Scientist: The target is a putative tail protein from a viral metagenome, possibly just one domain of it. Where does the minibinder sit?

Colleague: Across several strands and their neighbouring loops, using its second and fourth helices and a loop. All structures and binding effects here are computed, not observed.

Scientist: The target sequence is: MPQAGIEVPDIGARVYHSASQVIPHIATTTLAFNSERWDTDTIHDLVINNSRLTCKTAGKYLISASVEWAPNAVGYRQLVLFLNGGINIAMVNPNANAIATTRITISTVYNLAINDYVEVLAYQTSGGNLNINPAGNWTPEFMIQRIG

The starting binder is: DDLEEFEERLEELMEKLKEVQESGDEEEAKRVIREIRELLEEFFDEGDREDYKEFVRSLLGEDVNFKAFKSPQDIIRAVLHQINNLIFERQQQ

This is the structural model for those sequences.
């Protein structure tokens, strides 16, 4: 029973890091991701350049990251979605949460060609080192999903 | 002199990147960023050590701790991060 139909392939990945990462004061840091929740298109390598999600099928992608910073009330925090090691394609920079931990989600939709890659940059101005500690299924998380 | 030449080339590329970003040409933006990255790599590899540090401090701040970066490539990423911020700051002044 063949039929002409339109099927959208499930192309995407969601990755996380299982250990603490230290983010020094005013030193832009590329986040590492040593673990995968899924990867349907060989988008990520656990070891080699594991900071990257690399496009293998061209298209428009939803790109997102979710990060919680260790408790600290001083300064601001920034996440950047960073294309090909050179282009900020999304940025978010709230002041530190003075009452609770600072939690940030960043998202965009962007057109990716084959071999384009995205990374997450973290930056903070607390005056000292801050950790991004792994927790639950929501920090640090980094994902892309092709939507067209 | 080498610093001045580097800064002139960088300024030209940053102006080009701003124009391309305003037009929305994503592919040209990628090409311009690649040129900026290559210029930075050449300057960091071949430039005067004091010129390199002076440039990095002028962009990242006088308090930058060079030991906080694990590699020269991480410094380049930080510089590119700040270059992007400068291009997008249309509300300054």
């Amino acid at each position: 029973m063949p039929q002409a139909g339109i099927e959208v392939p499930d192309i995407g990945a969601r990755v996380y890091h299982s250990a603490s990462q230290v983010i020094p004061h005013i030193a832009t840091t590329t986040l590492a991701f040593n673990s995968e929740r899924w990867d349907t298109d060989t988008i990520h390598d656990l070891v080699i350049n594991n900071s990257r999600l690399t496009c293998k099928t061209a298209g428009k992608y939803l790109i997102s990251a979710s990060v919680e910073w260790a408790p600290n009330a001083v300064g601001y925090r920034q996440l950047v979605l960073f294309l090909n090691g050179g282009i900020n394609i999304a940025m978010v920079n709230p002041n530190a949460n003075a009452i609770a931990t600072t939690r940030i989600t960043i998202s965009t939709v962007y057109n990716l060609a084959i071999n384009d890659y995205v990374e997450v940059l973290a930056y903070q101005t607390s005056g000292g080192n801050l950790n991004i500690n792994p927790a639950g299924n929501w920090t640090p998380e980094f994902m892309i999903q092709r939507i067209g | 002199d080498d610093l001045e030449e580097f800064e002139e080339r960088l300024e030209e590329l940053m102006e080009k990147l701003k124009e391309v970003q305003e037009s929305g040409d994503e592919e040209e933006a990628k090409r311009v960023i690649r040129e900026i990255r290559e210029l930075l790599e050449e300057f960091f590899d071949e430039g005067d050590r004091e010129d390199y540090k002076e440039f990095v401090r002028s962009l990242l701040g006088e308090d930058v701790n060079f030991k906080a970066f694990k590699s020269p490539q991480d410094i380049i990423r930080a510089v590119l991060h700040q270059i992007n911020n400068l291009i997008f700051e249309r509300q300054q002044q």

The first round is Leu80→Asn/Phe88→His, in helix 4. Leu80 rests on target Gly86, while Phe88 grazes target Asn88 and Met91. Favourable or unfavourable?

Colleague: Unfavourable, by prediction, with no reliable pose. Losing nonpolar cover over the glycine may hurt, but either change could be responsible.

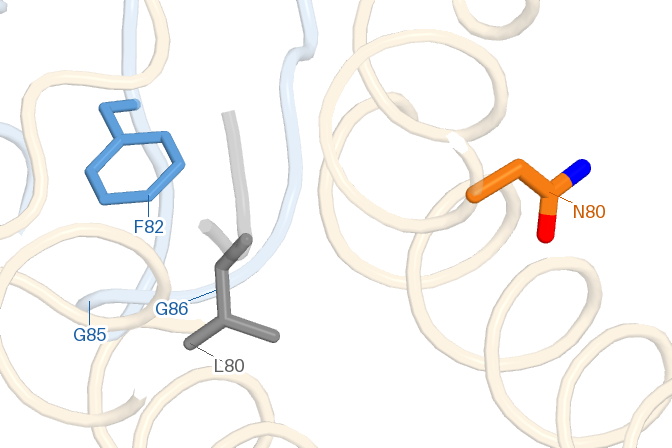
Leu80→Asn overlaid on the earlier design's pose near target Phe82, Gly85 and Gly86, with the old side chain gray, the new orange and target residues blue. Throughout, dashed lines are the polar contacts of just the one model drawn; a bond that most other predictions lack is treated as absent in the text.

Scientist: In helix 2, Ala29 brushes target Ile87, and Lys30 touches target Leu83 and salt-bridges to target Asp116. Does Ala29→Ser/Lys30→Arg diminish binding?

Colleague: No, predicted binding is about the same. Ser29 has no steady contact, but Arg30 keeps the salt bridge, so either positive side chain seems acceptable. We keep the original.

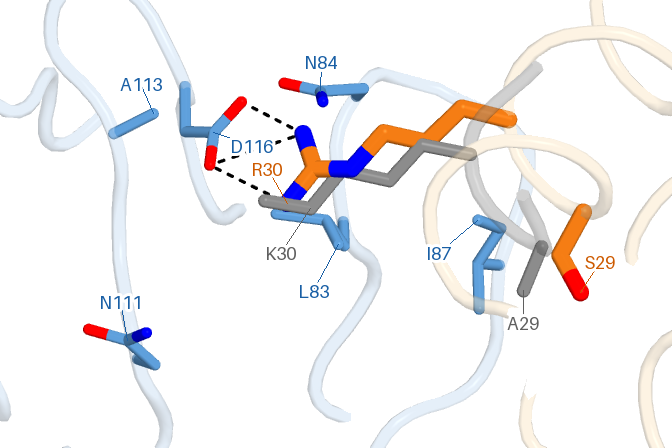
Ala29→Ser/Lys30→Arg near target Leu83, Ile87 and Asp116.

Scientist: Loop residue Ala68 meets target Pro24. His81, in helix 4, hydrogen-bonds to target Thr28 and Gln78 and touches target Leu121 and Tyr123. Does Ala68→Phe/His81→Phe strengthen or weaken the complex?

Colleague: It is predicted to weaken it, leaving the placement uncertain. Loop crowding or the loss of histidine's hydrogen bonds could contribute.

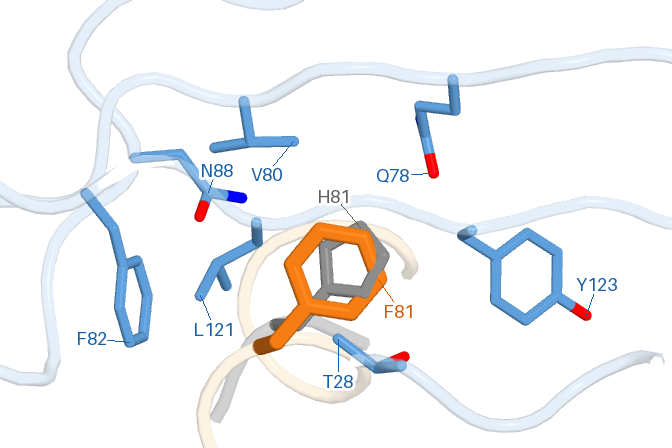
His81→Phe near target Thr28, Gln78, Leu121 and Tyr123.

Scientist: Ile33, in helix 2, covers target Gly86 and Ile87. Arg77, in helix 4, lies on target Phe82 and pairs with target Glu119, though near the like-charged target Arg52. What happens to affinity with Ile33→Arg/Arg77→His?

Colleague: Predicted affinity falls, and no dependable pose emerges. Plausibly, arginine suits the nonpolar patch poorly, and the shorter, mostly neutral histidine cannot replace the salt bridge.

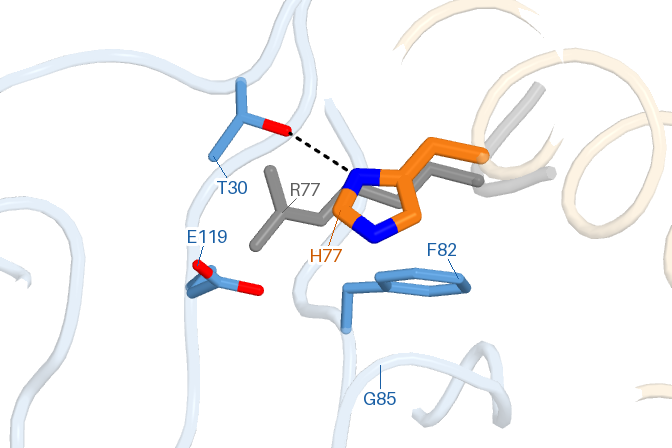
Arg77→His near target Thr30, Phe82 and Glu119.

Scientist: Ile33 and Leu80 both contact target Gly86. True or false: Ile33→Tyr/Leu80→Ala would outperform the best design so far.

Colleague: False, it is expected to underperform, without a settled pose. Tyrosine may be too bulky, or alanine too small to cover the glycine.

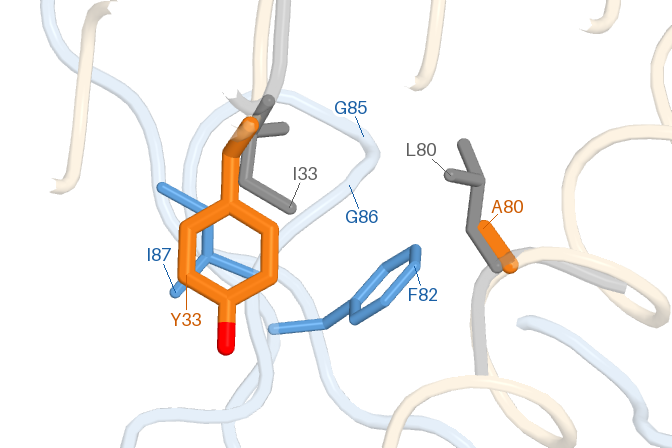
Ile33→Tyr/Leu80→Ala near target Gly86 and Ile87.

Scientist: In the binder's loop, Ala68 touches target Pro24 and Phe69 touches target Ala27. Is Ala68→Ser/Phe69→Arg favourable?

Colleague: Unfavourable in the prediction, and its position is unclear. Both changes bring polar groups to nonpolar contacts, which may be the cost.

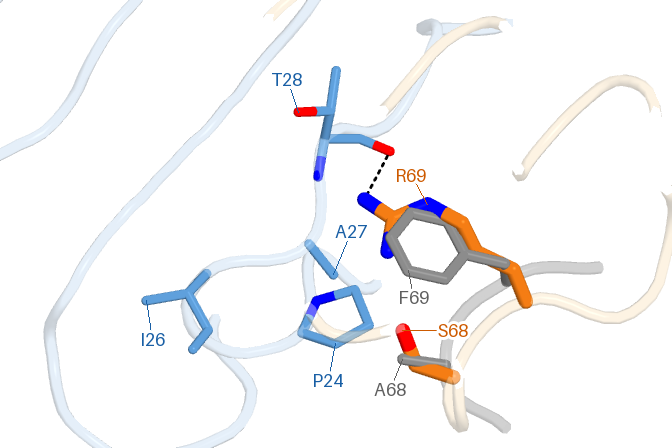
Ala68→Ser/Phe69→Arg near target Pro24, Ala27 and Thr28.

Scientist: Is binding diminished by Ala68→Gly alone, removing the methyl group beside target Pro24?

Colleague: Yes, computed binding is diminished, with no trustworthy pose. In this design, the loop may need that small contact or alanine's greater stiffness.

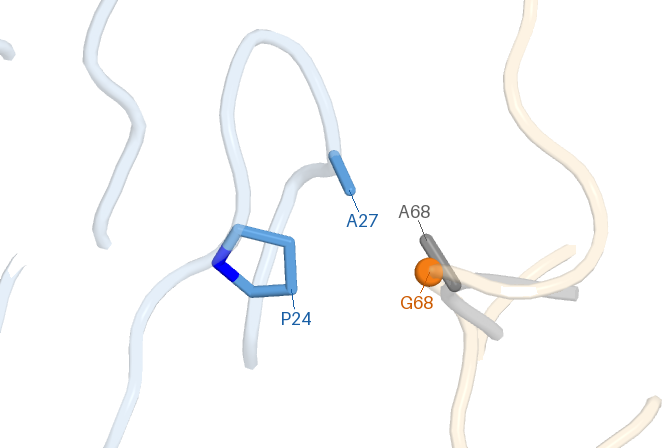
Ala68→Gly near target Pro24 and Ala27.

Scientist: His81 reaches target Thr28, Gln78, Leu121 and Tyr123. Does His81→Trp strengthen or weaken the complex?

Colleague: It strengthens the modelled complex and becomes the best design so far. Trp81 still touches those residues and hydrogen-bonds to Gln78, while adding target Val80, Phe82 and a backbone hydrogen bond with target Asn88. The larger ring probably covers this hydrophobic patch more fully.

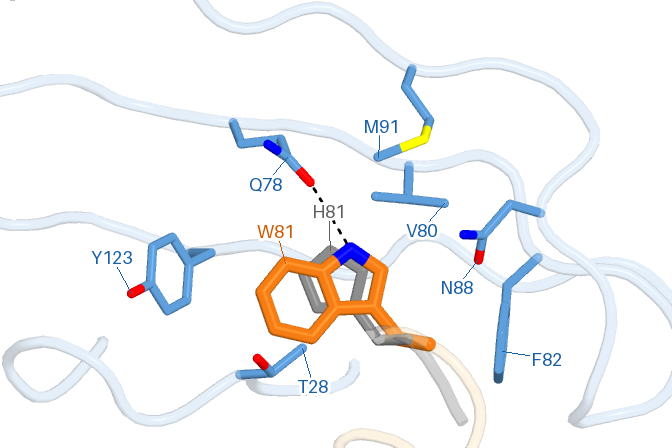
His81→Trp near target Thr28, Gln78, Val80, Phe82 and Asn88.

Scientist: Lys30 pairs with target Asp116, and loop residue Lys70 leans on target Thr29. What does Lys30→Phe/Lys70→Glu do to affinity?

Colleague: Predicted affinity falls sharply, with no credible pose. Phenylalanine cannot form the salt bridge, though the charge reversal at 70 may matter too.

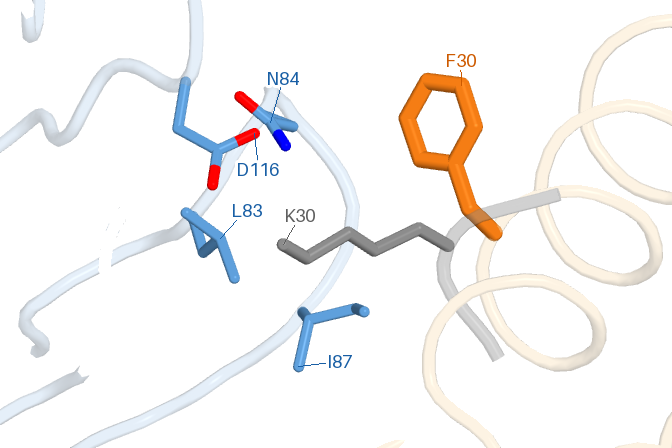
Lys30→Phe near target Leu83, Ile87 and Asp116.

Scientist: In helix 4, the binder's Asn84 hydrogen-bonds to the backbone of target Gly86 and Asn88 and touches target Ile87. Glu89 has no steady contact. True or false: Asn84→Ser/Glu89→Pro would come out ahead.

Colleague: False, they roughly tie in the prediction, so neither change stays. Ser84 keeps the bond to Asn88, which may suffice, although Trp81 loses target Thr28. Pro89 has no steady partner either.

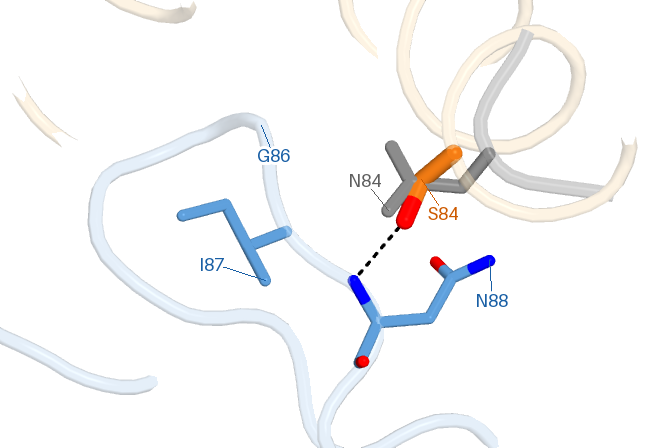
Asn84→Ser near target Gly86, Ile87 and Asn88.

Scientist: Phe69 sits against target Ala27. Is Phe69→Gln favourable or unfavourable?

Colleague: The prediction is unfavourable. Gln69 hydrogen-bonds to the backbone of target Thr28, but the Ala27 contact goes, as does Trp81's backbone bond with target Asn88. A polar contact apparently cannot replace the ring.

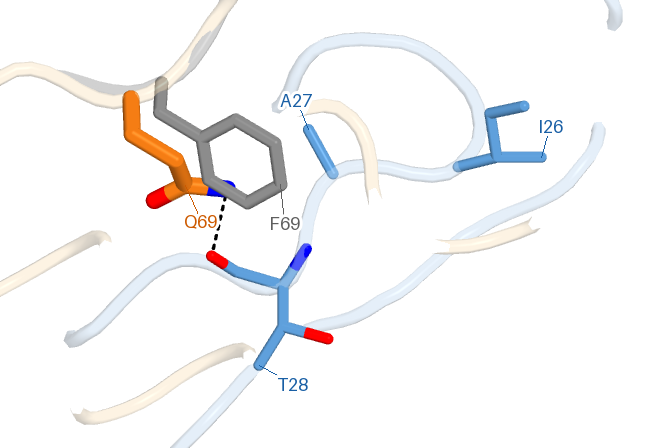
Phe69→Gln near target Ile26, Ala27 and Thr28.

Scientist: Ala68 touches target Pro24, and Trp81 spans the patch around target Val80 and Phe82. Is binding diminished with Ala68→Gly/Trp81→Met?

Colleague: No, predicted binding is enhanced, and both changes carry forward. Met81 keeps Val80, Phe82 and the backbone bond with target Asn88, while Gly68 only skims target Pro24 and Ala27. The binder's Asn65 now engages target His25 and Ile26, and Phe69 reaches target Thr28. Glycine alone did worse earlier, so perhaps the loop can resettle only with a suitable residue at 81.

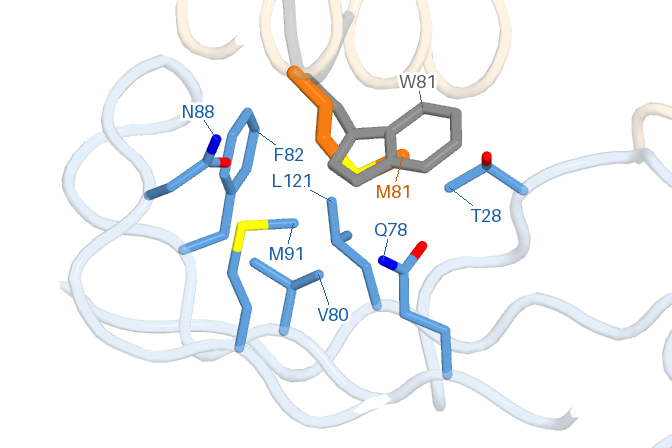
Trp81→Met near target Val80, Phe82 and Asn88.

Scientist: In helix 2, Ala29 now has no steady contact, and Arg37 hydrogen-bonds to the backbone of target Asn84. Does Ala29→His/Arg37→Gln strengthen or weaken the complex?

Colleague: It is predicted to strengthen it, so both stay. His29 reaches target Ile87, and Gln37 bonds to the backbone of target Asn84 and Gly85. Met81 gains target Met91, though the binder's Asn84 loses its bond to target Asn88. Either change may improve the fit to this target loop.

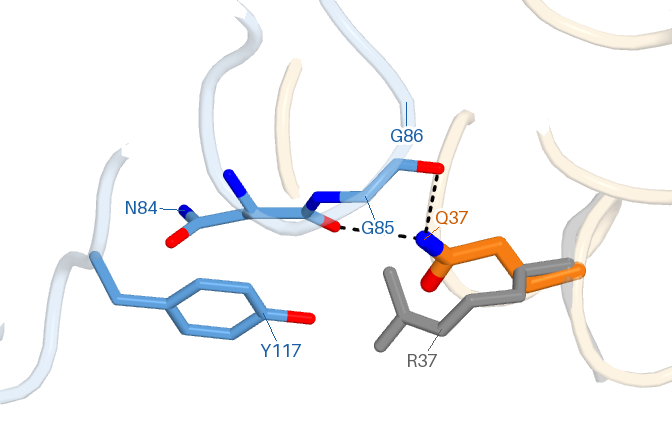
Arg37→Gln near target Asn84 and Gly85.

Scientist: Asn65 bonds to target His25's backbone and touches target Ile26. Arg77 now bonds to target Thr30, lies along target Phe82 and Leu121, and pairs with target Glu119. What happens to affinity with Asn65→Ile/Arg77→Leu?

Colleague: Expected affinity drops steeply, and the pose becomes unreliable. Neither new side chain can make hydrogen bonds or salt bridges, a likely cause.

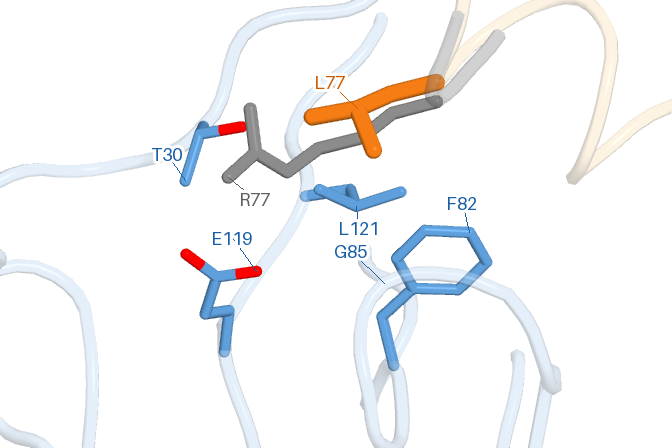
Arg77→Leu near target Thr30, Phe82, Glu119 and Leu121.

Scientist: Glu26, in helix 2, just grazes target Tyr110 and Asn111. True or false: Glu26→Arg would outperform the best design so far.

Colleague: False, it is predicted to do far worse. Arg26 bonds to Asn111's backbone and salt-bridges to target Asp116. Meanwhile, helix 4 loses contacts: Asp74 with target Thr30, Arg77 with target Leu121, and Met81 with target Met91. The binder may shift, but the contacts don't fully explain so large a drop.

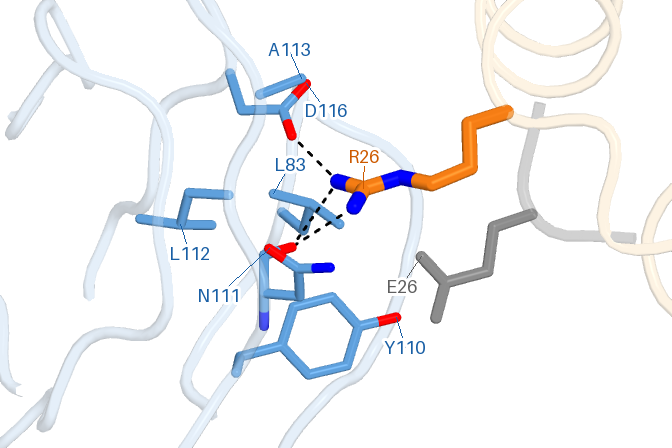
Glu26→Arg near target Tyr110, Asn111 and Asp116.

Scientist: Leu80 covers target Gly86. Is Leu80→Ile favourable?

Colleague: It looks neutral in the prediction, so leucine stays. Ile80 covers the same glycine, though Met81 loses target Met91. Similar nonpolar bulk seems sufficient.

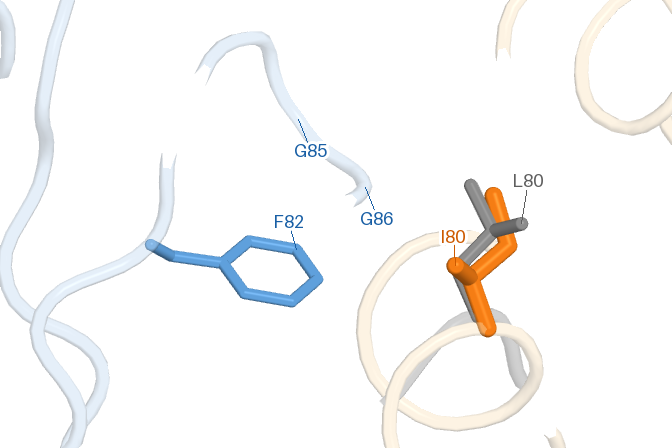
Leu80→Ile near target Phe82, Gly85 and Gly86.

Scientist: Phe69 contacts target Ala27 and Thr28, while Asn85, in helix 4, brushes target Asn88 and Met91. Does Phe69→Tyr/Asn85→Ile diminish binding?

Colleague: No, computed binding improves, and both are kept. Tyr69 retains the ring's contacts and adds a hydrogen bond to Thr28's backbone, while Ile85 remains peripheral. The binder's Asn84 regains its bond to target Asn88, though Asp74's bond to target Thr30 drops out. Tyrosine plausibly combines what phenylalanine and glutamine offered, but its effect isn't isolated.

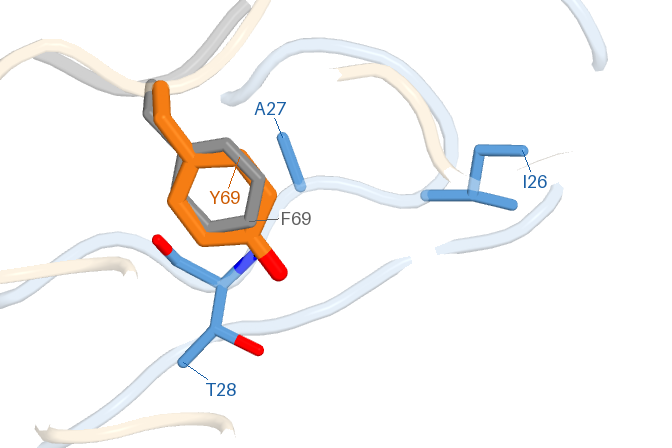
Phe69→Tyr near target Ile26, Ala27 and Thr28.

Scientist: Glu26 still skims target Tyr110 and Asn111, and Arg77 holds target Thr30, Phe82, Glu119 and Leu121. Does Glu26→Arg/Arg77→Lys strengthen or weaken the complex?

Colleague: Neither, by prediction, so we keep neither change. Arg26 again engages target Asn111 and Asp116. Lys77 preserves the Thr30 hydrogen bond and Glu119 salt bridge, while Met81 loses target Phe82. Lysine seems a workable substitute, but the contacts don't explain why Arg26 is tolerated here.

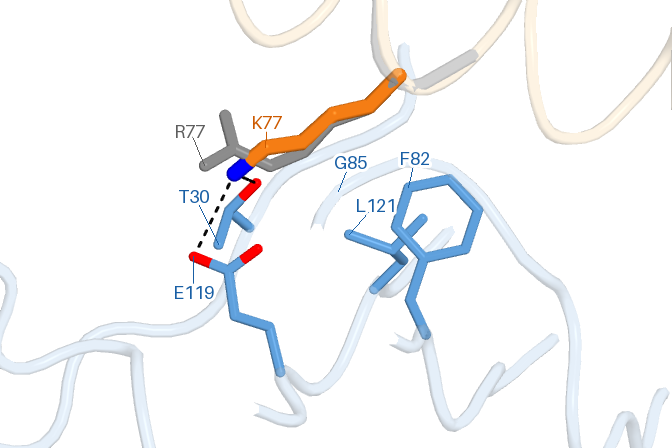
Arg77→Lys near target Thr30, Phe82, Glu119 and Leu121.

Scientist: Which design is best overall?

Colleague: The one carrying Ala29→His/Arg37→Gln/Ala68→Gly/Phe69→Tyr/His81→Met/Asn85→Ile. It is predicted to bind far better than the start, with a confidently modelled interface.

Its sequence is: DDLEEFEERLEELMEKLKEVQESGDEEEHKRVIREIQELLEEFFDEGDREDYKEFVRSLLGEDVNFKGYKSPQDIIRAVLMQINILIFERQQQ

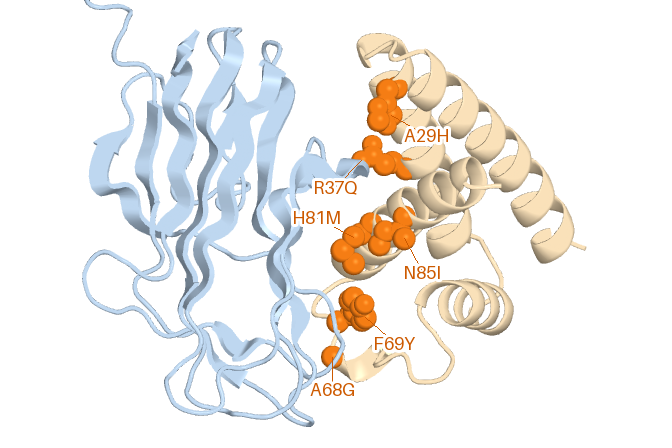
The final complex, with the target pale blue, the binder pale orange and side chains differing from the start as orange spheres.

Scientist: So what does this target want from a binder?

Colleague: The predictions favour positive side chains at binder positions 30 and 77, facing target Asp116 and Glu119. They favour medium aliphatic residues at 33 and 80 over target Gly86, and methionine or tryptophan at 81 against target Phe82.

They also favour hydrogen bonding to the target's backbone, through Gln37, Asn65, Lys70 and Asn84, and an aromatic ring at 69, with tyrosine bonding too. His29 adds contact with target Ile87. Several of these preferences rest on paired changes, so individual credit is uncertain.

They argue against removing those positive charges, shrinking Leu80 or losing the ring at 69. Gly68 and Arg26 depend on context, and a new salt bridge is no guarantee of better predicted binding.